# Reading a Nanobody Interface on a Fungal Hydrophobin

A phenylalanine is the most distinctive feature of this site. It lies on a strand of the target, a Hydrophobin from Magnaporthaceae, and several parts of the binder meet around it. Hydrophobins are small, cysteine-rich fungal proteins known for assembling at boundaries between water and air. The binder is a nanobody, a single antibody domain that reads its target through three loops, CDR1, CDR2 and CDR3, with help from the framework between them.

Structures and effects alike are computed: each verdict below rests on how a structure prediction model scores the interface, and no assay stands behind it.

Target, possibly one domain of the full protein: MFKSTILALGAVALLGGQAAAFNTCEANRIYCGYELIEQPEPDRTLWTIRVNAALTRAGQTPITVDKQIQSRFRCNTDRVSLTFVNFCLSTPGSFCQPRDNQACNGIDSCCLPV

Starting nanobody: DVQLVESGGGLVQPGGSLRLSCAASGDIFRILMMGWYRQAPGKQRELVATIFSSGSTLYADSVKGRFTISRDNAKNTVYLQMNSLRPEDTAVYYCNALIKRSSGKIGPYWGQGTLVTVSS

Modelled complex:
């Protein structure tokens, strides 16, 4: 299966549910953990380390896979570190929605249903 | 609407294997992720494994090397192959998915659960 490289031609960002691999985030935007971690190596390991650091700083220990993938993280102004916002599964049935979901605001992830 | 239906649970001896299936049907424009959670008596529900639309997978540490998640995109079905089963794997296993419908709404969906019992 061909994995598509994201081209800056309109709707090409839809491929595979993932843009091109990245090692910095957009400052002040809020991501689901899976949006950061679901990448090929070495970026998967890089973002997992950053997600774990944010969880640890927020006292979200022990770290579990669902906290890694279903939590919301703010990209700090340095564009490499993260601040834990909340864990979507704290609300029964709620999942972290991707940043492009218009039911949130189309630029930041949110937990739905609330 | 969308429905998730699990199957494959049952009673198995320690060291045995089971394969769970979860089929999604209904108004499916795109499946963003599917996966498995489990809940043992007196414990909180925990993620077991997830598979993303890209094909990437993640596993709980307690099941790495023993469980494998896979997907058949033509059938909108995910499978959990559970090998080397232990009594602590005893739980109700729930399929979950994040699915975009034709309206553009993205909602989480859960199956009804299937019981896996590992005992001698």
């Amino acid at each position: 299966m061909f994995k598509s490289t994201i081209l800056a031609l309109g709707a090409v960002a839809l491929l595979g549910g993932q843009a091109a691999a990245f090692n910095t985030c957009e400052a002040n935007r809020i991501y689901c953990g899976y949006e950061l971690i679901e990448q090929p190596e070495p970026d998967r390991t890089l973002w997992t380390i950053r997600v774990n650091a944010a969880l640890t700083r927020a006292g979200q220990t022990p770290i579990t896979v669902d906290k890694q993938i279903q939590s919301r993280f703010r990209c700090n102004t340095d564009r490499v570190s993260l601040t834990f916002v909340n864990f979507c599964l704290s609300t029964p049935g709620s999942f972290c929605q991707p940043r492009d979901n218009q039911a949130c605001n189309g630029i930041d992830s949110c937990c739905l249903p609330v | 609407d969308v429905q998730l239906v699990e199957s494959g649970g049952g009673l198995v001896q320690p060291g045995g294997s089971l394969r769970l299936s979860c089929a999604a049907s209904g108004d499916i424009f795109r499946i963003l992720m599917m996966g498995w959670y489990r809940q043992a008596p007196g414990k909180q529900r925990e993620l077991v494994a997830t598979i993303f639309s890209s094909g990437s997978t993640l596993y709980a540490d307690s099941v790495k090397g023993r469980f494998t998640i896979s997907r058949d995109n033509a059938k909108n079905t995910v499978y959990l192959q559970m090998n080397s089963l232990r009594p602590e794997d005893t739980a109700v296993y729930y399929c979950n998915a994040l699915i975009k419908r034709s309206s553009g709404k993205i909602g989480p969906y859960w199956g009804q659960g299937t019981l896996v019992t590992v005992s001698s």

Residues are numbered sequentially along each chain as shown, not by an antibody scheme.

## The site and the starting interface

The phenylalanine is the target's F95. In the starting model it meets the binder's N96 and P108 from CDR3 and W110 from the framework. Nearby, the target's helices offer Y34, V65 and L89. The binder's M33 (CDR1) and F52 (CDR2) lie against Y34, L47 and L58 against V65, and Y37 against L89. Charge sits at the margin: the target's E38 hydrogen-bonds with the binder's S54, and its R44 with the backbone of T57. Each design below is compared with the running best, which at first is this starting nanobody.

## The flanks: CDR2 and the CDR3 tip

The first design combines two substitutions, L58→E in CDR2 and I106→V in CDR3. Together they are predicted to be strongly harmful, and the running best is unchanged. L58 packs on the target's R44 and V65, while I106 packs on N101. With both replaced, the model has no dependable placement for the binder. A likely reason is that E58 puts a charge against the nonpolar V65, although it could also have attracted R44. The milder I106→V cannot be judged separately.

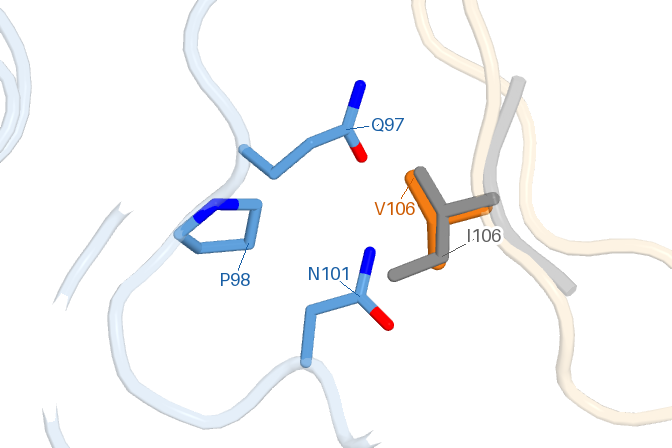
I106→V near the target's Q97, P98 and N101, with the old side chain gray, the new one orange, the target's residues blue, and the variant laid onto the earlier design's pose. The close-ups each come from a single predicted structure, whose polar contacts are dashed; a bond that most other predictions lack is treated as absent in the text.

## CDR1 over the aromatic patch

The next design carries L32→I and M33→W, neighbors in CDR1. The pair is predicted to be strongly helpful, and both are carried forward. I32 now packs on the target's P98, which L32 only grazed. W33 keeps the contact with Y34 and adds one with F95, while the binder's F52 gains I69. The broad, aromatic tryptophan probably suits a patch containing two aromatic residues, but the two substitutions are not tested apart.

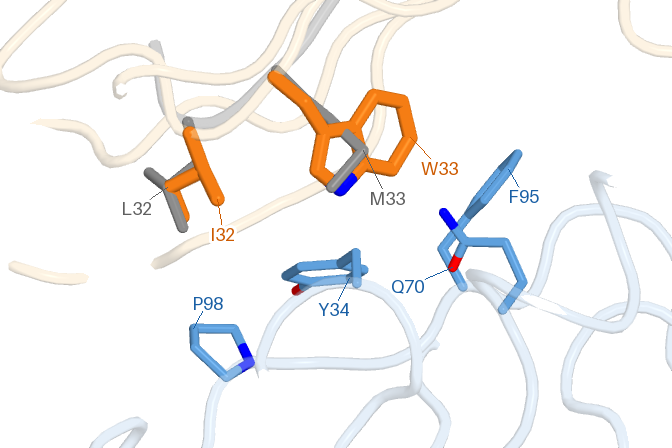
L32→I and M33→W beside the target's Y34, Q70, F95 and P98.

Another design pairs W33→M with P108→A in CDR3. This combination is predicted to be strongly harmful and is not kept. M33 still touches the target's Y34 and F95, but A108 keeps only F95 and loses P113, and F52 loses I69. New hydrogen bonds from S54 to E38 and from the backbone of I106 to N101 do not compensate. Both new side chains are slimmer, which may leave the nonpolar surface less well covered.

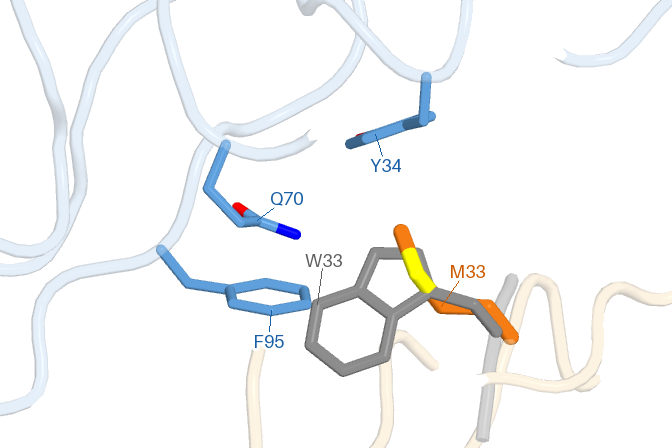
W33→M beside the target's Y34, Q70 and F95.

I32→M in CDR1 is then joined with Y59→E in CDR2. The two are predicted to be strongly harmful, so I32 and Y59 stay. The listed contacts explain little of this: M32 still packs on the target's P98, and position 59 only skims V65 before and after. The one recorded loss is P108's contact with P113. The acid at 59 may sit poorly near nonpolar V65, but the pair leaves the cause open.

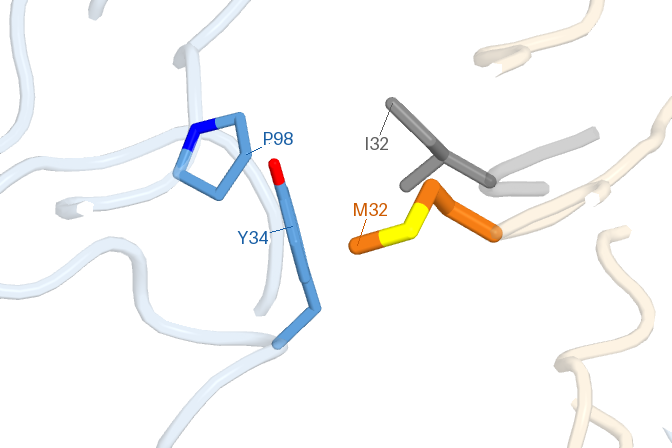
I32→M beside the target's Y34 and P98.

## CDR2 between a tyrosine and a charged pair

Here F52→R is made alone, in CDR2. It is predicted to be strongly harmful, and F52 remains. The phenylalanine packs on the target's Y34, E38 and I69; with arginine there, the model gives no placement to trust. E38 might seem to invite a positive charge, yet R52 also gives up a nonpolar side chain beside Y34 and I69, which is probably the greater cost.

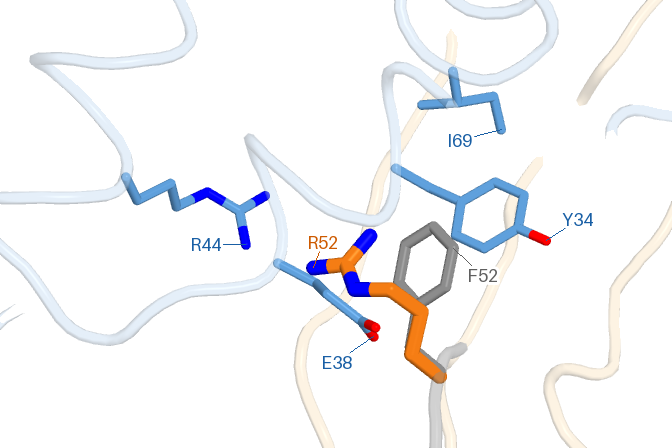
F52→R near the target's Y34, E38, R44 and I69, with the variant laid onto the earlier design's pose.

Two serines of CDR2 change next, S53→K and S56→K. Jointly they are predicted to be strongly harmful, and both serines stay. S56 packs on the target's E38 and hydrogen-bonds to R44; K56 has only glancing contact with Q39, P40 and R44. K53 is no closer to E38 than S53 was, although S54 gains hydrogen bonds and packing there. Lysine at 56 probably suffers from sharing its positive charge with nearby R44.

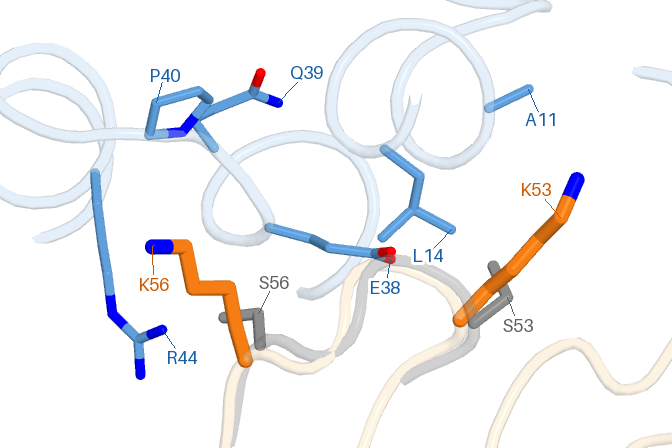
S53→K and S56→K near the target's A11, L14, E38, Q39, P40 and R44.

## CDR3 and the strand beneath it

T50→I in CDR2 accompanies L98→F in CDR3. The pair is predicted to be strongly harmful and goes no further. Both new side chains gain contacts, I50 with the target's I69 and F98 with Y34 and F95. In exchange, W33 and Y37 lose F95, and L47 loses D66. The larger F98 may crowd the binder's other aromatic residues away from F95, though I50 changes at the same time.

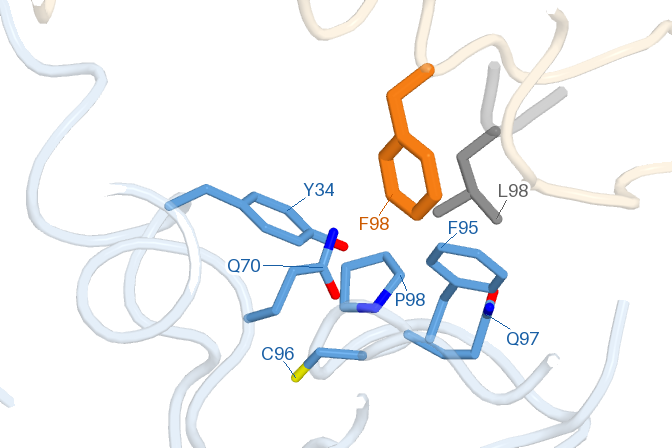
L98→F beside the target's Y34, Q70, F95, C96, Q97 and P98.

Another design joins S53→G in CDR2 to P108→D in CDR3. Together they are predicted to be strongly harmful, leaving the running best in place. Position 53 merely brushes the target's E38 either way. P108 packs on F95 and P113, whereas D108 holds only F95. A charged aspartate is likely a poor replacement for proline against these nonpolar partners, but the glycine prevents a clean assignment.

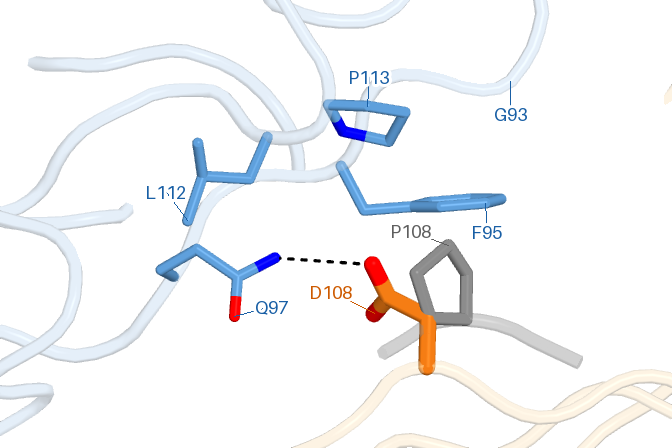
P108→D near the target's G93, F95, Q97, L112 and P113.

P108→S is made by itself. It is predicted to be strongly harmful, and P108 stays. The modelled binder shifts: S108 leaves the target's F95 and P113 and just reaches V114. Y37 picks up V114, and L47 and T50 reach F95, but L47 gives up V65 and D66, and F52 gives up E38. Small, polar serine probably cannot replace proline's nonpolar contact, and here no second substitution shares the blame.

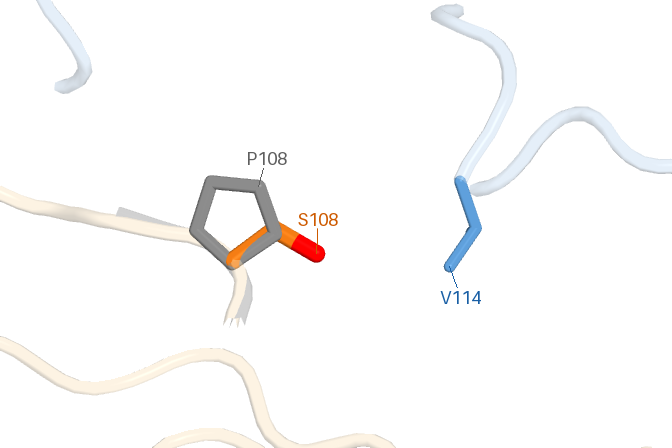
P108→S near the target's V114, with the old binder laid onto the new pose.

## CDR2 and the CDR3 tip revisited

At the center of CDR2, F52→L is made alone. It is predicted to be helpful and is carried forward. L52 keeps the target's Y34 and E38 but gives up I69, which T50 now covers. S53 gains a hydrogen bond to E38, and the side chain of S54 gains one to E38's backbone. The smaller leucine may leave its neighbors more room while remaining nonpolar.

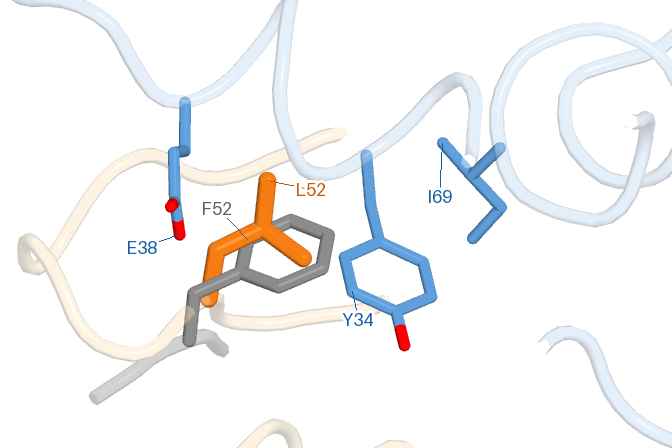
F52→L beside the target's Y34, E38 and I69.

S56→L in CDR2 is combined with K100→R in CDR3. The pair is predicted to be helpful, and both join the running best. S56 had only loose contact with the target, while L56 packs on I37 and R44. K100 had no steady partner, while R100 forms a salt bridge with D100. The backbones of S53 and S54 gain hydrogen bonds to E38, though T57 loses its bond to R44. Nonpolar packing at one end and opposite charges at the other both plausibly contribute, in unknown shares.

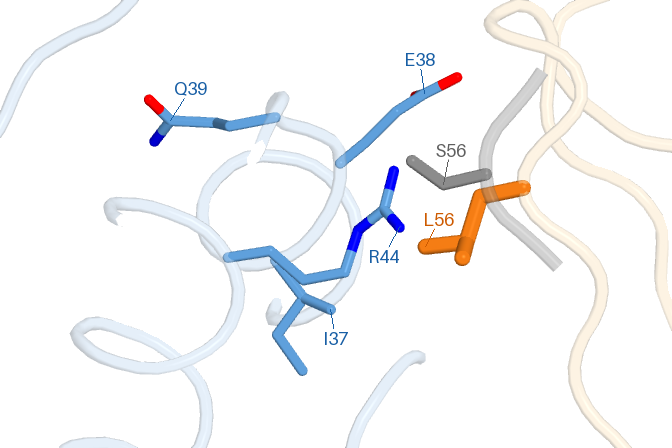
S56→L beside the target's I37, E38, Q39 and R44.

L52→R in CDR2 now comes with P108→H in CDR3. The two are predicted to be strongly harmful, and neither is kept. R52 does form a salt bridge with the target's E38, but its charge also lies close to R44's like charge. H108 keeps F95 and loses P113. The binder shifts, and in CDR1 both I32 and W33 lose Y34. One salt bridge apparently cannot pay for these nonpolar losses, whichever substitution causes them.

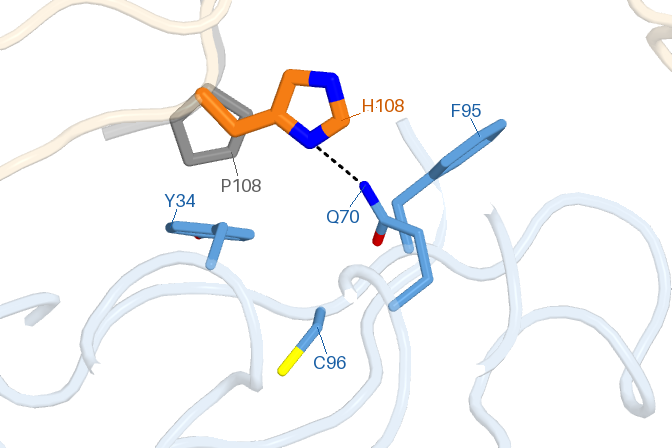
P108→H near the target's Y34, Q70, F95 and C96, with the old binder laid onto the new pose.

## The rim and the center of CDR1

R30→I in CDR1 and Y59→F in CDR2 are made together. As a pair they are predicted to be harmless, with no clear gain, so the running best keeps R30 and Y59. R30 only grazes the target's D100, and I30 has no steady partner. F59, like Y59, merely skims V65. Neither original side chain has much contact to lose, which probably explains the small effect.

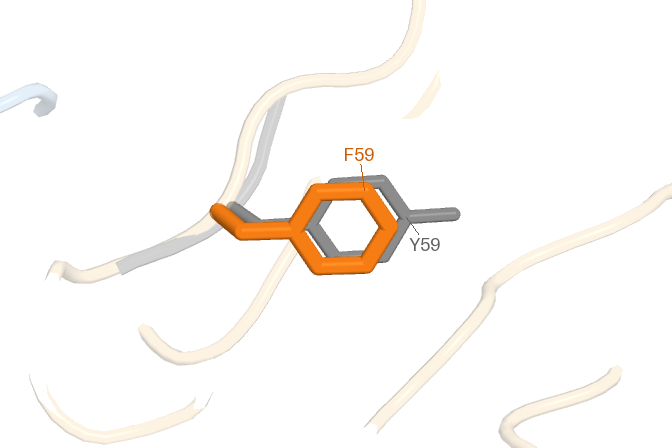
Y59→F, with no target residue close enough to be drawn.

W33→Y is a single substitution in CDR1. It is predicted to be harmful, though less severely than many others here, and W33 stays. The tryptophan packs on the target's Y34, Q70 and F95. Y33 retains Y34 and forms a hydrogen bond to Q70, but loses F95, while T50 loses I69. Tyrosine is aromatic too, so the likely shortfall is its smaller nonpolar surface.

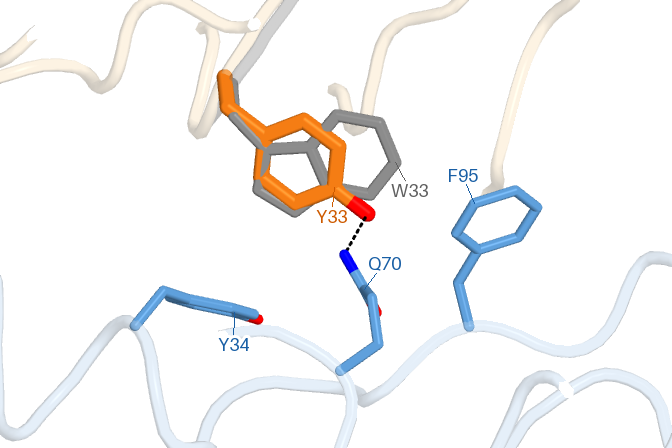
W33→Y beside the target's Y34, Q70 and F95.

## The nonpolar cores of CDR2 and CDR3

L52→K and L56→N alter two positions in CDR2. Together they are predicted to be strongly harmful, and both leucines stay. L52 packs on the target's Y34 and E38, and L56 on I37 and R44; after the change, the model cannot settle where the binder sits. Replacing two nonpolar side chains with a charged and a polar one probably weakens the packing, but their separate effects are unknown.

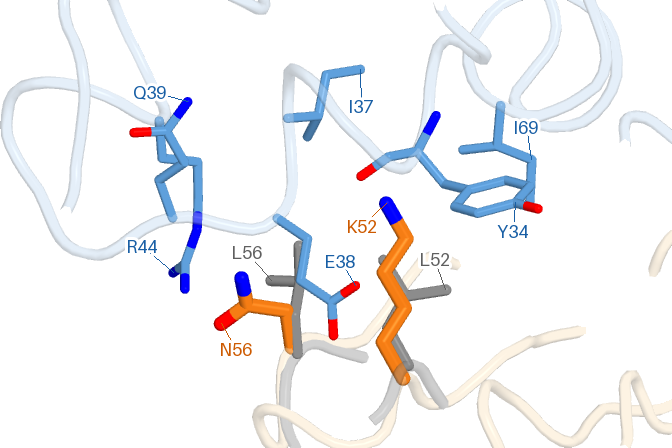
L52→K and L56→N near the target's Y34, I37, E38, Q39, R44 and I69, with the variant laid onto the earlier design's pose.

Next, L52→Y in CDR2 is paired with L98→K in CDR3. This design is predicted to be strongly harmful, and the running best holds. Again the placement becomes unreliable, so no new contacts can be read. L98 lies lightly against the target's Y34, C96, Q97 and P98, and a lysine's charge is probably unwelcome in this largely nonpolar setting. Whether Y52 adds to the harm cannot be told.

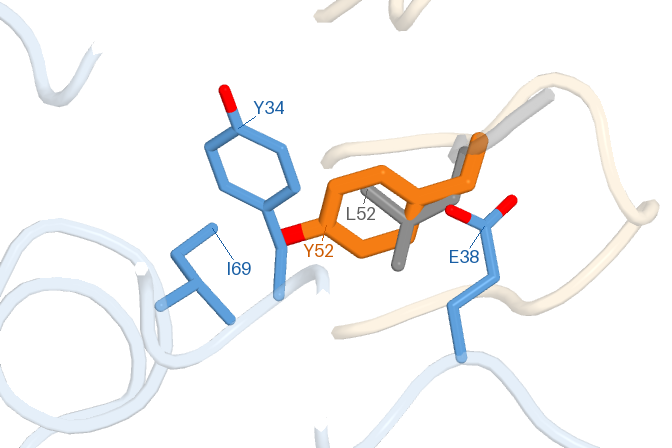
L52→Y near the target's Y34, E38 and I69, with the variant laid onto the earlier design's pose.

L98→R tests the CDR3 position alone. It is predicted to be strongly harmful, and L98 stays. The leucine's contacts are light, yet with arginine the model again finds no trustworthy placement. A bulky positive charge near Y34, C96 and P98 is the likely problem, and here it has no accompanying substitution to confuse the reading.

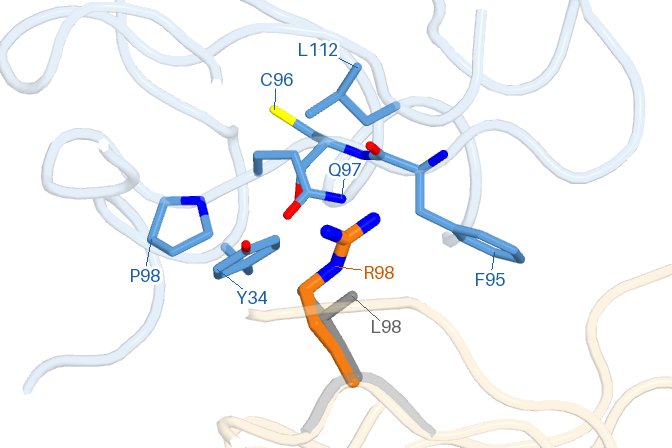
L98→R near the target's Y34, F95, C96, Q97, P98 and L112, with the variant laid onto the earlier design's pose.

The overall best is therefore the design that carries I32, W33, L52, L56 and R100. Against the starting nanobody, these changes together are predicted to be strongly helpful.

Best design: DVQLVESGGGLVQPGGSLRLSCAASGDIFRIIWMGWYRQAPGKQRELVATILSSGLTLYADSVKGRFTISRDNAKNTVYLQMNSLRPEDTAVYYCNALIRRSSGKIGPYWGQGTLVTVSS

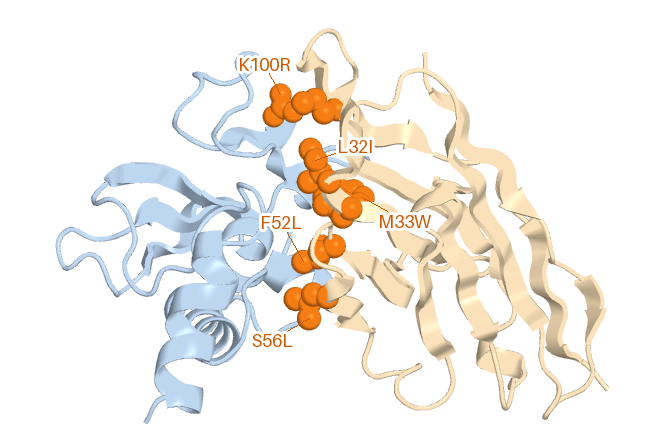
The whole modelled complex, with the target pale blue, the binder pale orange, and the side chains that differ from the start shown as orange spheres.

## What this target wants from a binder

The predictions favor a nonpolar, partly aromatic surface centered on the target's F95 and Y34, with polar contacts at its edge. Position 33 favors tryptophan: tyrosine alone is harmful, and methionine fares badly alongside P108→A. Position 108 favors proline. Serine alone is strongly harmful there, and alanine, aspartate and histidine all fail in company.

Position 52 favors a nonpolar side chain, with leucine ahead of phenylalanine. Arginine alone is strongly harmful in place of phenylalanine, and even a modelled salt bridge to E38 does not rescue it in a later pair. Lysine and tyrosine also fail there, but only in combinations. Position 98 should stay leucine and avoid positive charge, as arginine shows by itself; phenylalanine is less certain.

Other lessons are more tentative because substitutions came together. Isoleucine at 32, leucine at 56 and arginine at 100 belong to helpful pairs, the last facing the target's D100. Leucine at 58 is best kept, and glutamate there is suspect. S53 and S54 are worth keeping for their hydrogen bonds to E38. Positions 30 and 59 seem to tolerate isoleucine and phenylalanine, at least together.

The broad caution is to avoid trading nonpolar contact at the center for charge, even when an opposite charge lies nearby. A new contact is no guarantee either: several designs gain one and are still predicted to be harmful.